Reshaping a minibinder against an NTF2 family protein

The starting design was a 77-residue minibinder that lay against its target mainly through its first and fourth helices. The target was a nuclear transport factor 2 (NTF2) family protein from Aliagarivorans, or possibly one domain of it.

Target sequence: MIPLIETLEERLRLAMLYSDTTELSELLADDLVFTNHLGQRMDKLQELDFHRERLFLFHNIELEAMQISPIQQAAVVVVTAQISGMFDGEQANGRFGFSRVWVERNGRWQVLVAHSSLITE

Starting binder: RREKIKTTLRFIREAARSDGSFDQDKFLRSVEKKFGKEFAAEMADLVRRIRSRFPHISDKAFKFLLALDTIMLVFQE

Here is the predicted structure of the unmutated complex.
């Protein structure tokens, strides 16, 4: 299971990096709950809209310190992401902690729950 | 809606001082002048929430969070 989840995480990383909304739609559950760094909850459609409008352009997403905990038809991922990109020509860089729950339903693995926060230094 | 976000993101970039720090009063004045007091109050609340949650982050990190949150705020309207 761990290599499968690593492959899913790489698919997600690339989909986010390139704002590939077709691939994101396949990887995100229709009942996704994403909680951001302010505690705001967002659904799948809001995540797709963020990427579809391309108002923030990702340049690099590096995942590190990934911990995968498989639990039957689910897997918990805890991972640190180094993210860089641009908005209105302004360079942006940040380090974020992510927790994700992948679930397998009807032969498909999708992110059901995600939480992010900024890692401060 | 898209243009509102683009203009607001531009105001984030333009509110930088010569030393790279973020001038949030300039940012909020620009928002109020362009989009009125109601939206400026929403952006002021967003600024306060980020500062309260992350009081020790660099202005670079603050601008990153403000940009992300601006995009989502306007799309949720």
């Amino acid at each position: 299971m761990i290599p499968l989840i690593e492959t899913l995480e790489e698919r997600l990383r690339l989909a986010m990096l390139y704002s590939d909304t077709t691939e994101l739609s396949e990887l995100l559950a229709d009942d996704l709950v994403f909680t951001n760094h302010l505690g705001q909850r967002m659904d799948k459609l809001q995540e797709l809209d963020f990427h579809r409008e391309r108002l923030f352009l990702f340049h690099n997403i590096e995942l590190e310190a990934m911990q995968i905990s498989p639990i039957q038809q689910a897997a918990v991922v805890v991972v640190t992401a180094q993210i860089s990109g641009m908005f209105d020509g302004e360079q942006a860089n940040g380090r974020f902690g992510f927790s994700r729950v992948w679930v397998e339903r009807n032969g498909r693995w999708q992110v059901l729950v995600a939480h992010s926060s900024l890692i401060t230094e | 809606r898209r243009e509102k976000i683009k203009t607001t993101l531009r105001f984030i970039r333009e509110a930088a001082r010569s030393d790279g720090s973020f001038d949030q009063d300039k940012f909020l004045r620009s928002v109020e002048k362009k989009f009125g007091k109601e939206f400026a109050a929403e952006m002021a609340d967003l600024v306060r929430r980020i500062r309260s949650r992350f009081p020790h982050i660099s202005d670079k990190a603050f601008k990153f969070l403000l940009a992300l949150d601006t995009i989502m705020l306007v799309f949720q309207e």

The binder's first helix ran past the target's Leu55, Phe87 and Asp88. Its fourth helix covered a largely hydrophobic surface including the target's His37, Phe50, Phe56 and Phe96, while its third helix and the following loop reached target Leu38 and Leu118.

All structures and binding effects here are model predictions, and experiments might show something different. Each variant was built on, and compared with, the best design so far, called the baseline.

1. Changing arginine 13 to glutamate gave a variant predicted to bind far worse. The binder's Arg13 had formed a salt bridge with target Asp88, hydrogen bonded to its backbone and touched target Glu90. With glutamate, no reliable pose emerged, probably because a negative charge now faced two acidic side chains.

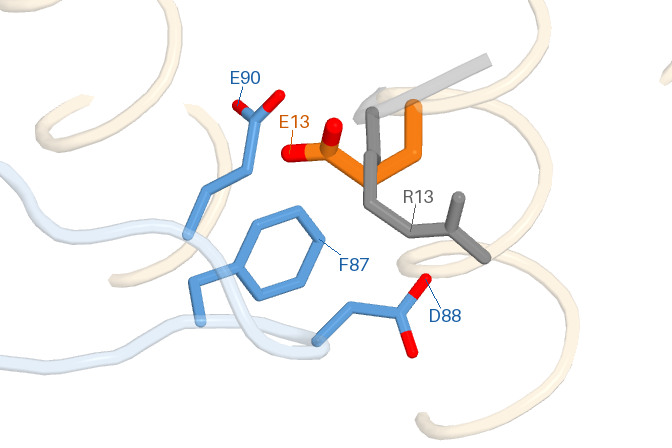
Arginine 13 to glutamate near target Phe87, Asp88 and Glu90, with the old side chain gray, the new one orange and target residues blue. These views use one predicted model apiece and draw its polar contacts as dashes; a bond that most other predictions lack is treated as absent in the text.

2. Mutating leucine 65 to tyrosine also made predicted binding far worse. The leucine had rested against the target's His37, Phe96 and Leu118. Tyrosine kept the last two but lost His37, as did the binder's Phe54, suggesting that the ring was too bulky for this spot.

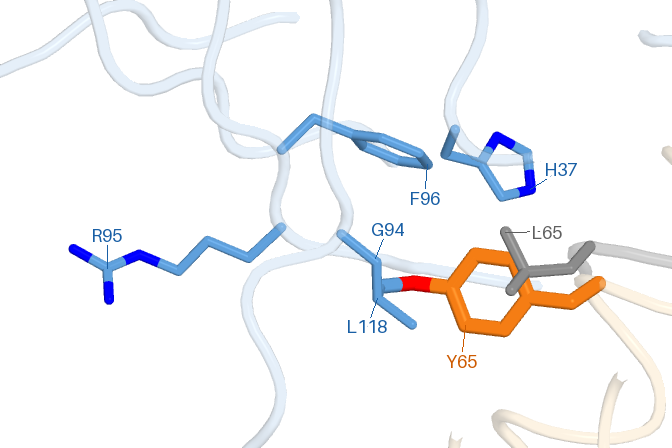
Leucine 65 to tyrosine, with target His37, Phe96 and Leu118.

3. With glutamine 76 to arginine, the design was predicted to bind better and became the baseline. Both side chains only grazed the target near its Gln46, so direct contacts explain little. The benefit may have been indirect: binder Phe75 gained packing and a backbone hydrogen bond with target Gln46, and binder Ile71 reached target Phe56.

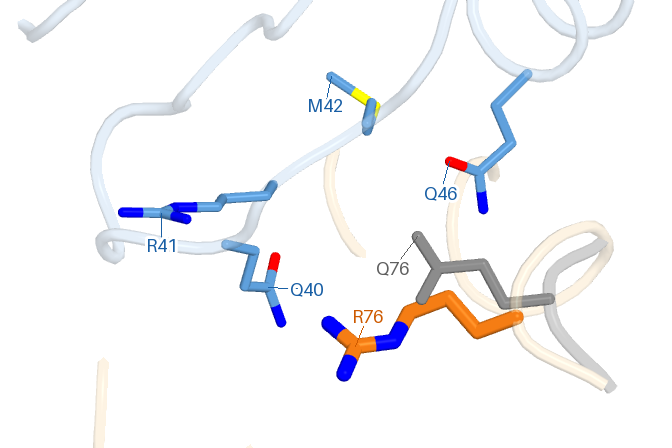
Glutamine 76 to arginine, beside target Gln40, Arg41, Met42 and Gln46.

4. Pairing leucine 9 to phenylalanine with phenylalanine 75 to leucine left predicted binding about the same, and the baseline stayed. The larger residue 9 kept target Phe87 and added Leu55 and Asp88, while the smaller residue 75 gave up target Gln46 and Phe50. Gains and losses may have cancelled.

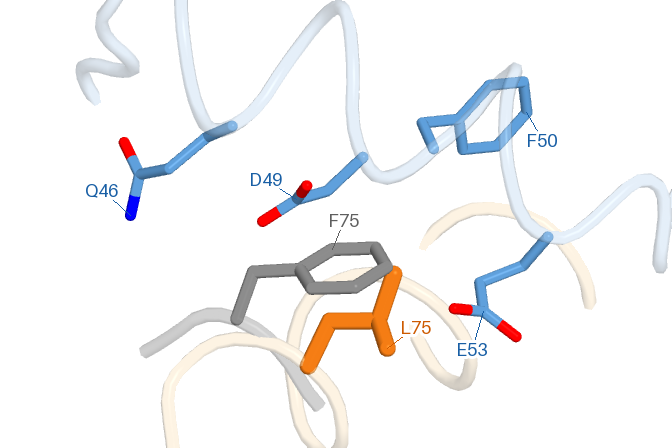
Phenylalanine 75 to leucine, with target Gln46, Asp49, Phe50 and Glu53.

5. The variant combining leucine 65 to lysine and aspartate 69 to serine was predicted to bind far worse, and had no dependable pose. It put a charge beside the target's hydrophobic Phe96 and Leu118 and removed the carboxylate that had hydrogen bonded to target His37. Either could have been responsible.

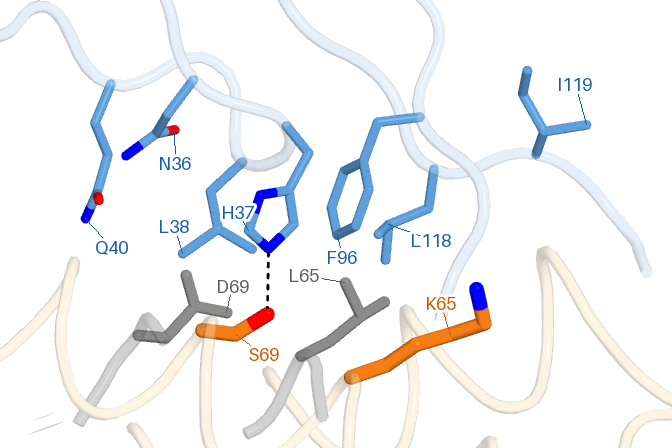
Leucine 65 to lysine and aspartate 69 to serine, around target His37, Leu38, Phe96 and Leu118.

6. Switching arginine 53 to valine made little difference to predicted binding and was not kept. Valine still leaned on target Leu38 but could not make the arginine's hydrogen bond to the backbone of target His37. That bond appeared dispensable.

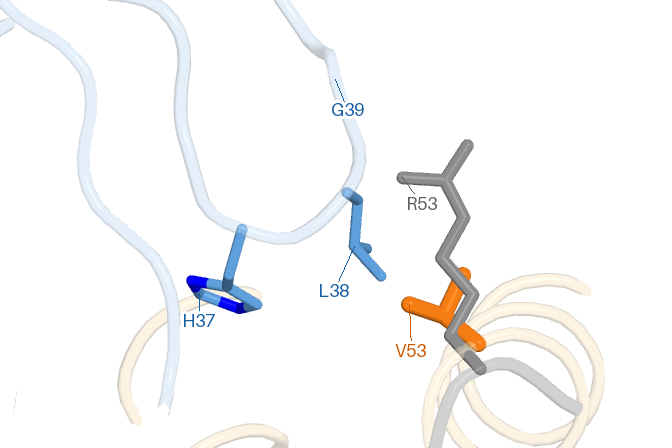
Arginine 53 to valine, near target His37, Leu38 and Gly39.

7. After leucine 9 to valine, the design was predicted to bind far worse. Valine still touched target Phe87, but the binder's Arg2, Lys6 and Arg10 lost packing against target Glu53, Leu55 and Asp88, respectively. A shorter, beta-branched side chain may have seated the first helix less well.

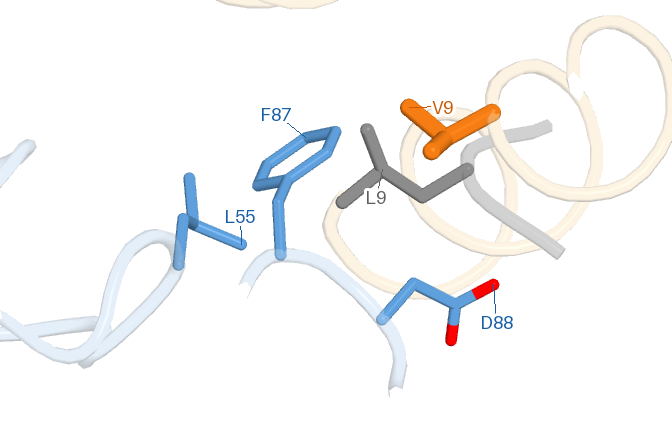
Leucine 9 to valine, with target Leu55, Phe87 and Asp88.

8. Leucine 9 to alanine, together with isoleucine 57 to alanine, made predicted binding far worse. Binder Ala9 still met target Phe87, but its neighbor Ile12 no longer did, and binder Ala57 lost the isoleucine's hold on target Leu118 and Thr120. The result fit a need for bulk at position 9, though either truncation could have contributed.

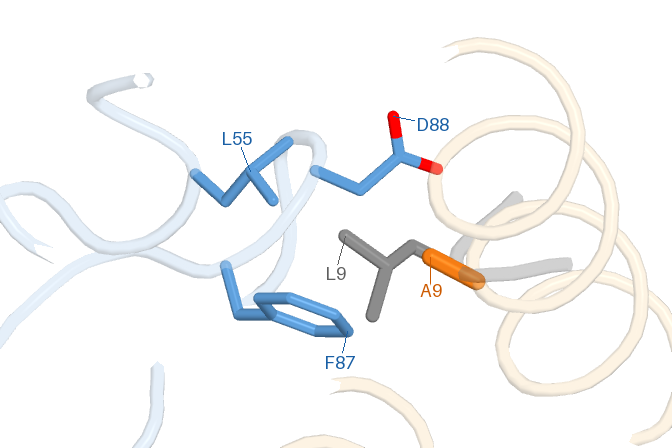
Leucine 9 to alanine, facing target Leu55, Phe87 and Asp88.

9. A variant carrying arginine 2 to isoleucine and isoleucine 12 to methionine was predicted to bind about as well as the baseline, which was retained. Residue 2 lost its salt bridge and hydrogen bond to target Glu53 but still lay against it and Leu55. Residue 12 came away from target Phe87, which the binder's Phe64 and Leu68 now touched, perhaps compensating.

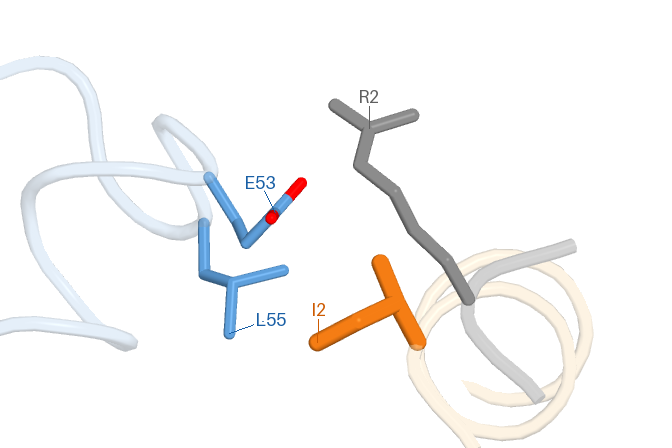
Arginine 2 to isoleucine, beside target Glu53 and Leu55.

10. Arginine 2 to asparagine plus leucine 65 to serine also left predicted binding essentially unchanged, and neither was adopted. Asparagine hardly reached target Glu53, but binder Arg1 formed salt bridges with it and with target Asp49. Serine traded the leucine's packing for a hydrogen bond to target His37. Position 65 could thus be small and polar, at least in this pairing.

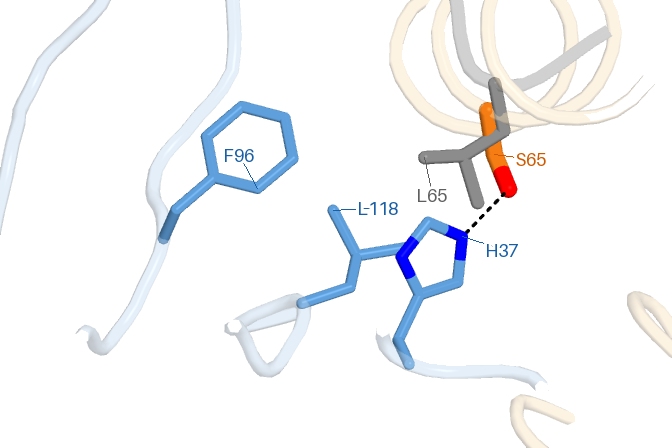
Leucine 65 to serine, with target His37, Phe96 and Leu118.

11. Introducing leucine 68 to tryptophan and phenylalanine 75 to tryptophan produced a variant predicted to bind far worse. Both original residues had pressed against target Phe50, and with two indole rings no trustworthy pose was found. Crowding is a likely reason, though it cannot be pinned on either mutation.

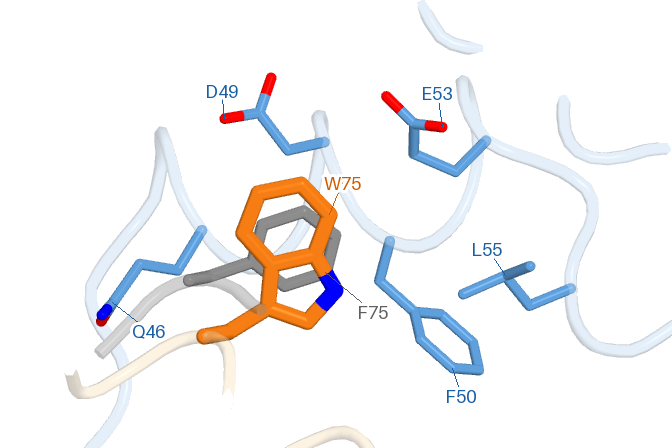
Phenylalanine 75 to tryptophan, near target Asp49, Phe50, Glu53 and Leu55.

12. Exchanging arginine 49 to lysine had no clear effect on predicted binding, so the baseline stood. Lysine kept the contact with target Leu38 but lost the hydrogen bond to its backbone. As at binder position 53, such a bond seemed to count for little.

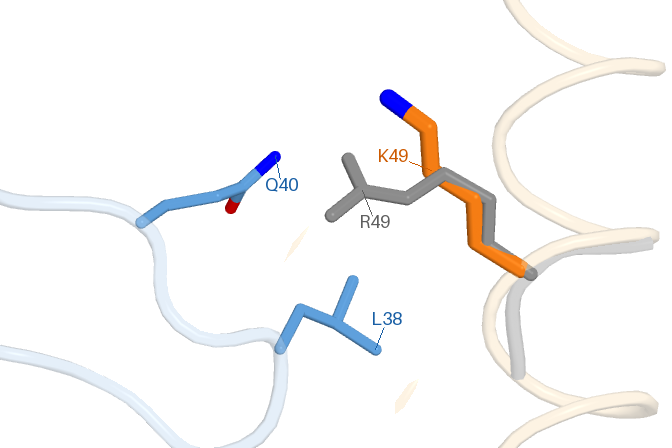
Arginine 49 to lysine, beside target Leu38 and Gln40.

13. With aspartate 69 to glutamate, the design was predicted to bind far worse. Glutamate kept the hydrogen bond to target His37 and added one to target Asn36, but no longer packed against the histidine. Binder Arg49 also let go of target Leu38. The extra methylene probably disturbed a close fit that another hydrogen bond could not make up for.

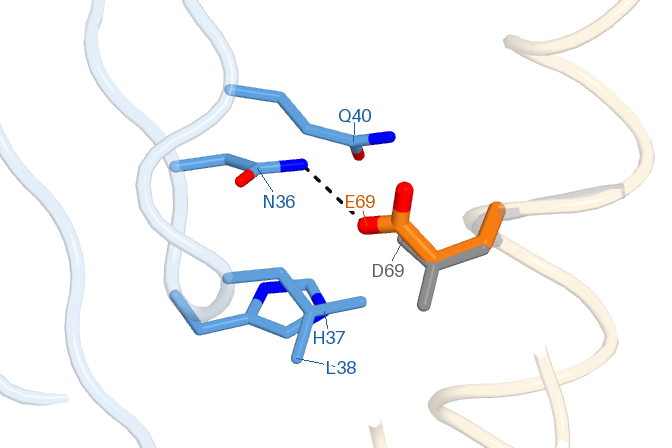
Aspartate 69 to glutamate, with target Asn36, His37, Leu38 and Gln40.

14. Combining arginine 2 to methionine with leucine 65 to phenylalanine made predicted binding worse. Methionine lost the polar bonds to target Glu53, and phenylalanine kept only Leu118 of the leucine's target partners. Earlier variants had tolerated losing binder Arg2, so the ring at 65 is the likelier cause, although it was not tested alone.

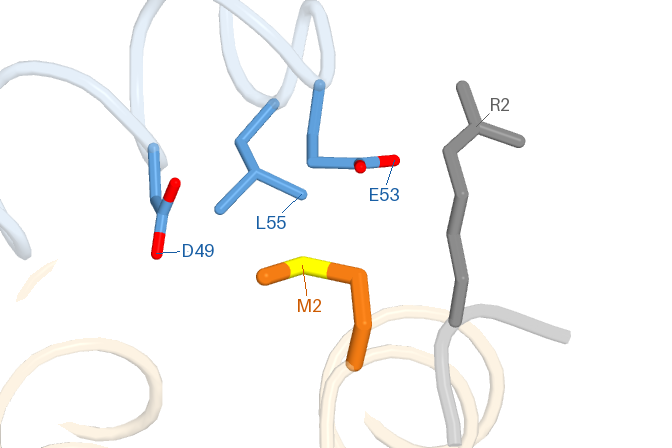
Arginine 2 to methionine, near target Asp49, Glu53 and Leu55.

15. The mutation arginine 10 to proline was predicted to make binding far worse. Proline still touched target Asp88, but binder Arg13 lost its packing there. Proline lacks the backbone amide hydrogen that a helix relies on, so it may have distorted the first helix.

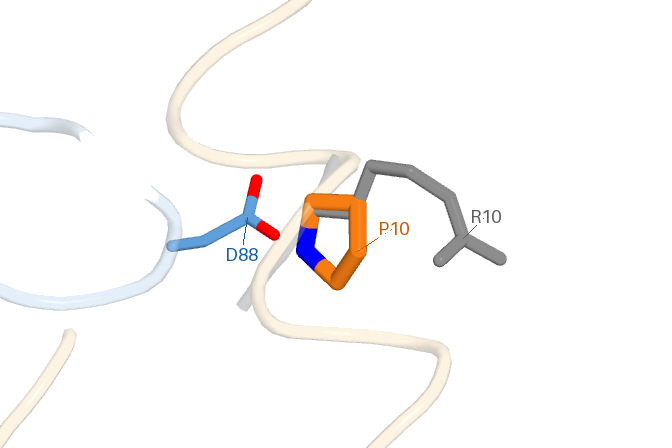
Arginine 10 to proline, next to target Asp88.

16. Leucine 65 to tyrosine, this time with arginine 76 to leucine, gave a design predicted to bind far worse. The binder shifted on the target. Its Tyr65 left target His37 and Phe96 and hydrogen bonded to the backbone of target Ile119, while its Leu76 settled on target Gln40 and Met42. The new contacts evidently did not rescue a tyrosine that had already fared badly alone.

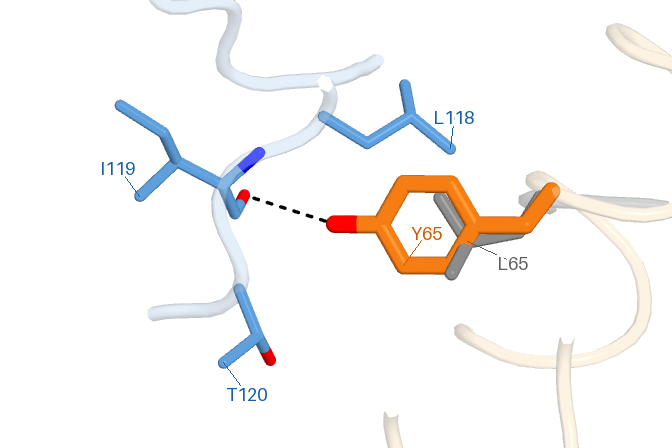
Leucine 65 to tyrosine near target Leu118, Ile119 and Thr120, with the old binder laid onto the new pose.

17. The pair alanine 61 to leucine and phenylalanine 75 to leucine was predicted to bind better, and both entered the baseline. Binder Leu61 packed against target Leu118, which alanine had only brushed. Binder Leu75 kept target Asp49 and Phe50 but lost Gln46 and Glu53. The added hydrophobic contact at 61 is a plausible explanation, but neither mutation was isolated.

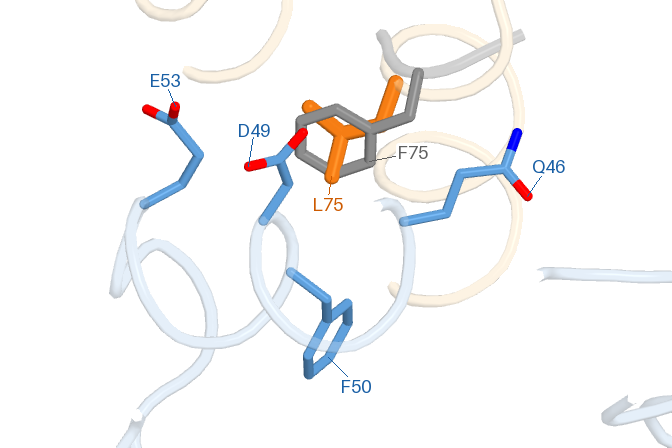
Phenylalanine 75 to leucine, facing target Gln46, Asp49, Phe50 and Glu53.

18. Making lysine 63 to arginine alongside methionine 72 to alanine led to better predicted binding, and both were carried forward. Arginine preserved the salt bridge to target Glu90, and binder Lys60 added another. Alanine kept target Met42 but gave up Gln46 and Phe50, while the backbone of binder Asp69 gained a hydrogen bond to target Gln40. The fourth helix may have settled more snugly, though the credit cannot be divided.

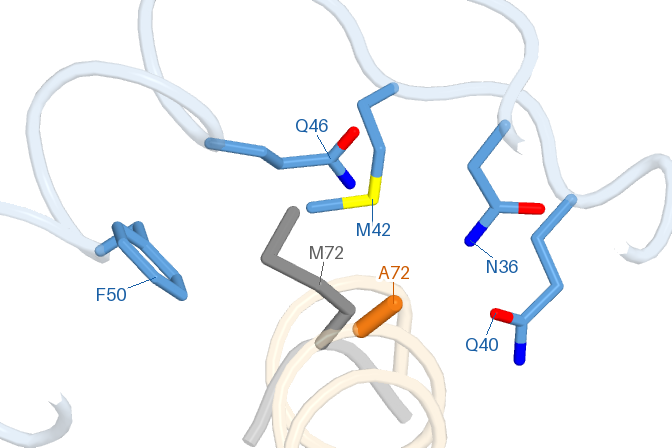
Methionine 72 to alanine, with target Gln40, Met42, Gln46 and Phe50.

Variant 18 was the best design overall, with a confidently modelled interface, and was predicted to bind far better than the start. It carried Leu61, Arg63, Ala72, Leu75 and Arg76, all on the fourth helix.

Final binder: RREKIKTTLRFIREAARSDGSFDQDKFLRSVEKKFGKEFAAEMADLVRRIRSRFPHISDKLFRFLLALDTIALVLRE

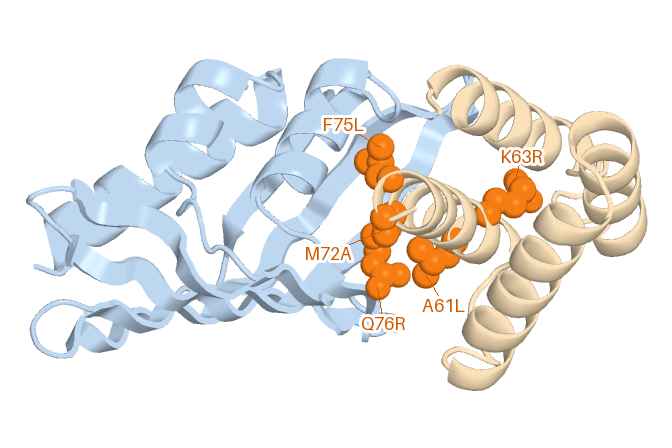
The final complex, with the target pale blue, the binder pale orange and side chains that differ from the start as orange spheres.

For this target, the predictions favor a closely fitted hydrophobic helix. Binder Phe64, Leu65, Leu68 and Ile71 covered the target's His37, Phe50, Leu55, Phe56 and Phe96, although 64 and 71 were never varied. Leucine suited 65, and serine was tolerated in one pairing. Leucines at 61 and 75 and alanine at 72 were favored within their pairs. On the first helix, position 9 appeared to need at least leucine's bulk against target Phe87.

Among polar residues, the predictions favor arginine at binder position 13 facing target Asp88, positive charges at 60 and 63 near target Glu90, the short aspartate at 69 against target His37, and arginine at 76. Binder positions 2, 49 and 53 were more forgiving. The changes to avoid were a negative charge at 13, proline at 10, small residues at 9, aromatic rings at 65, glutamate at 69, lysine at 65 paired with serine at 69, and tryptophans at both 68 and 75.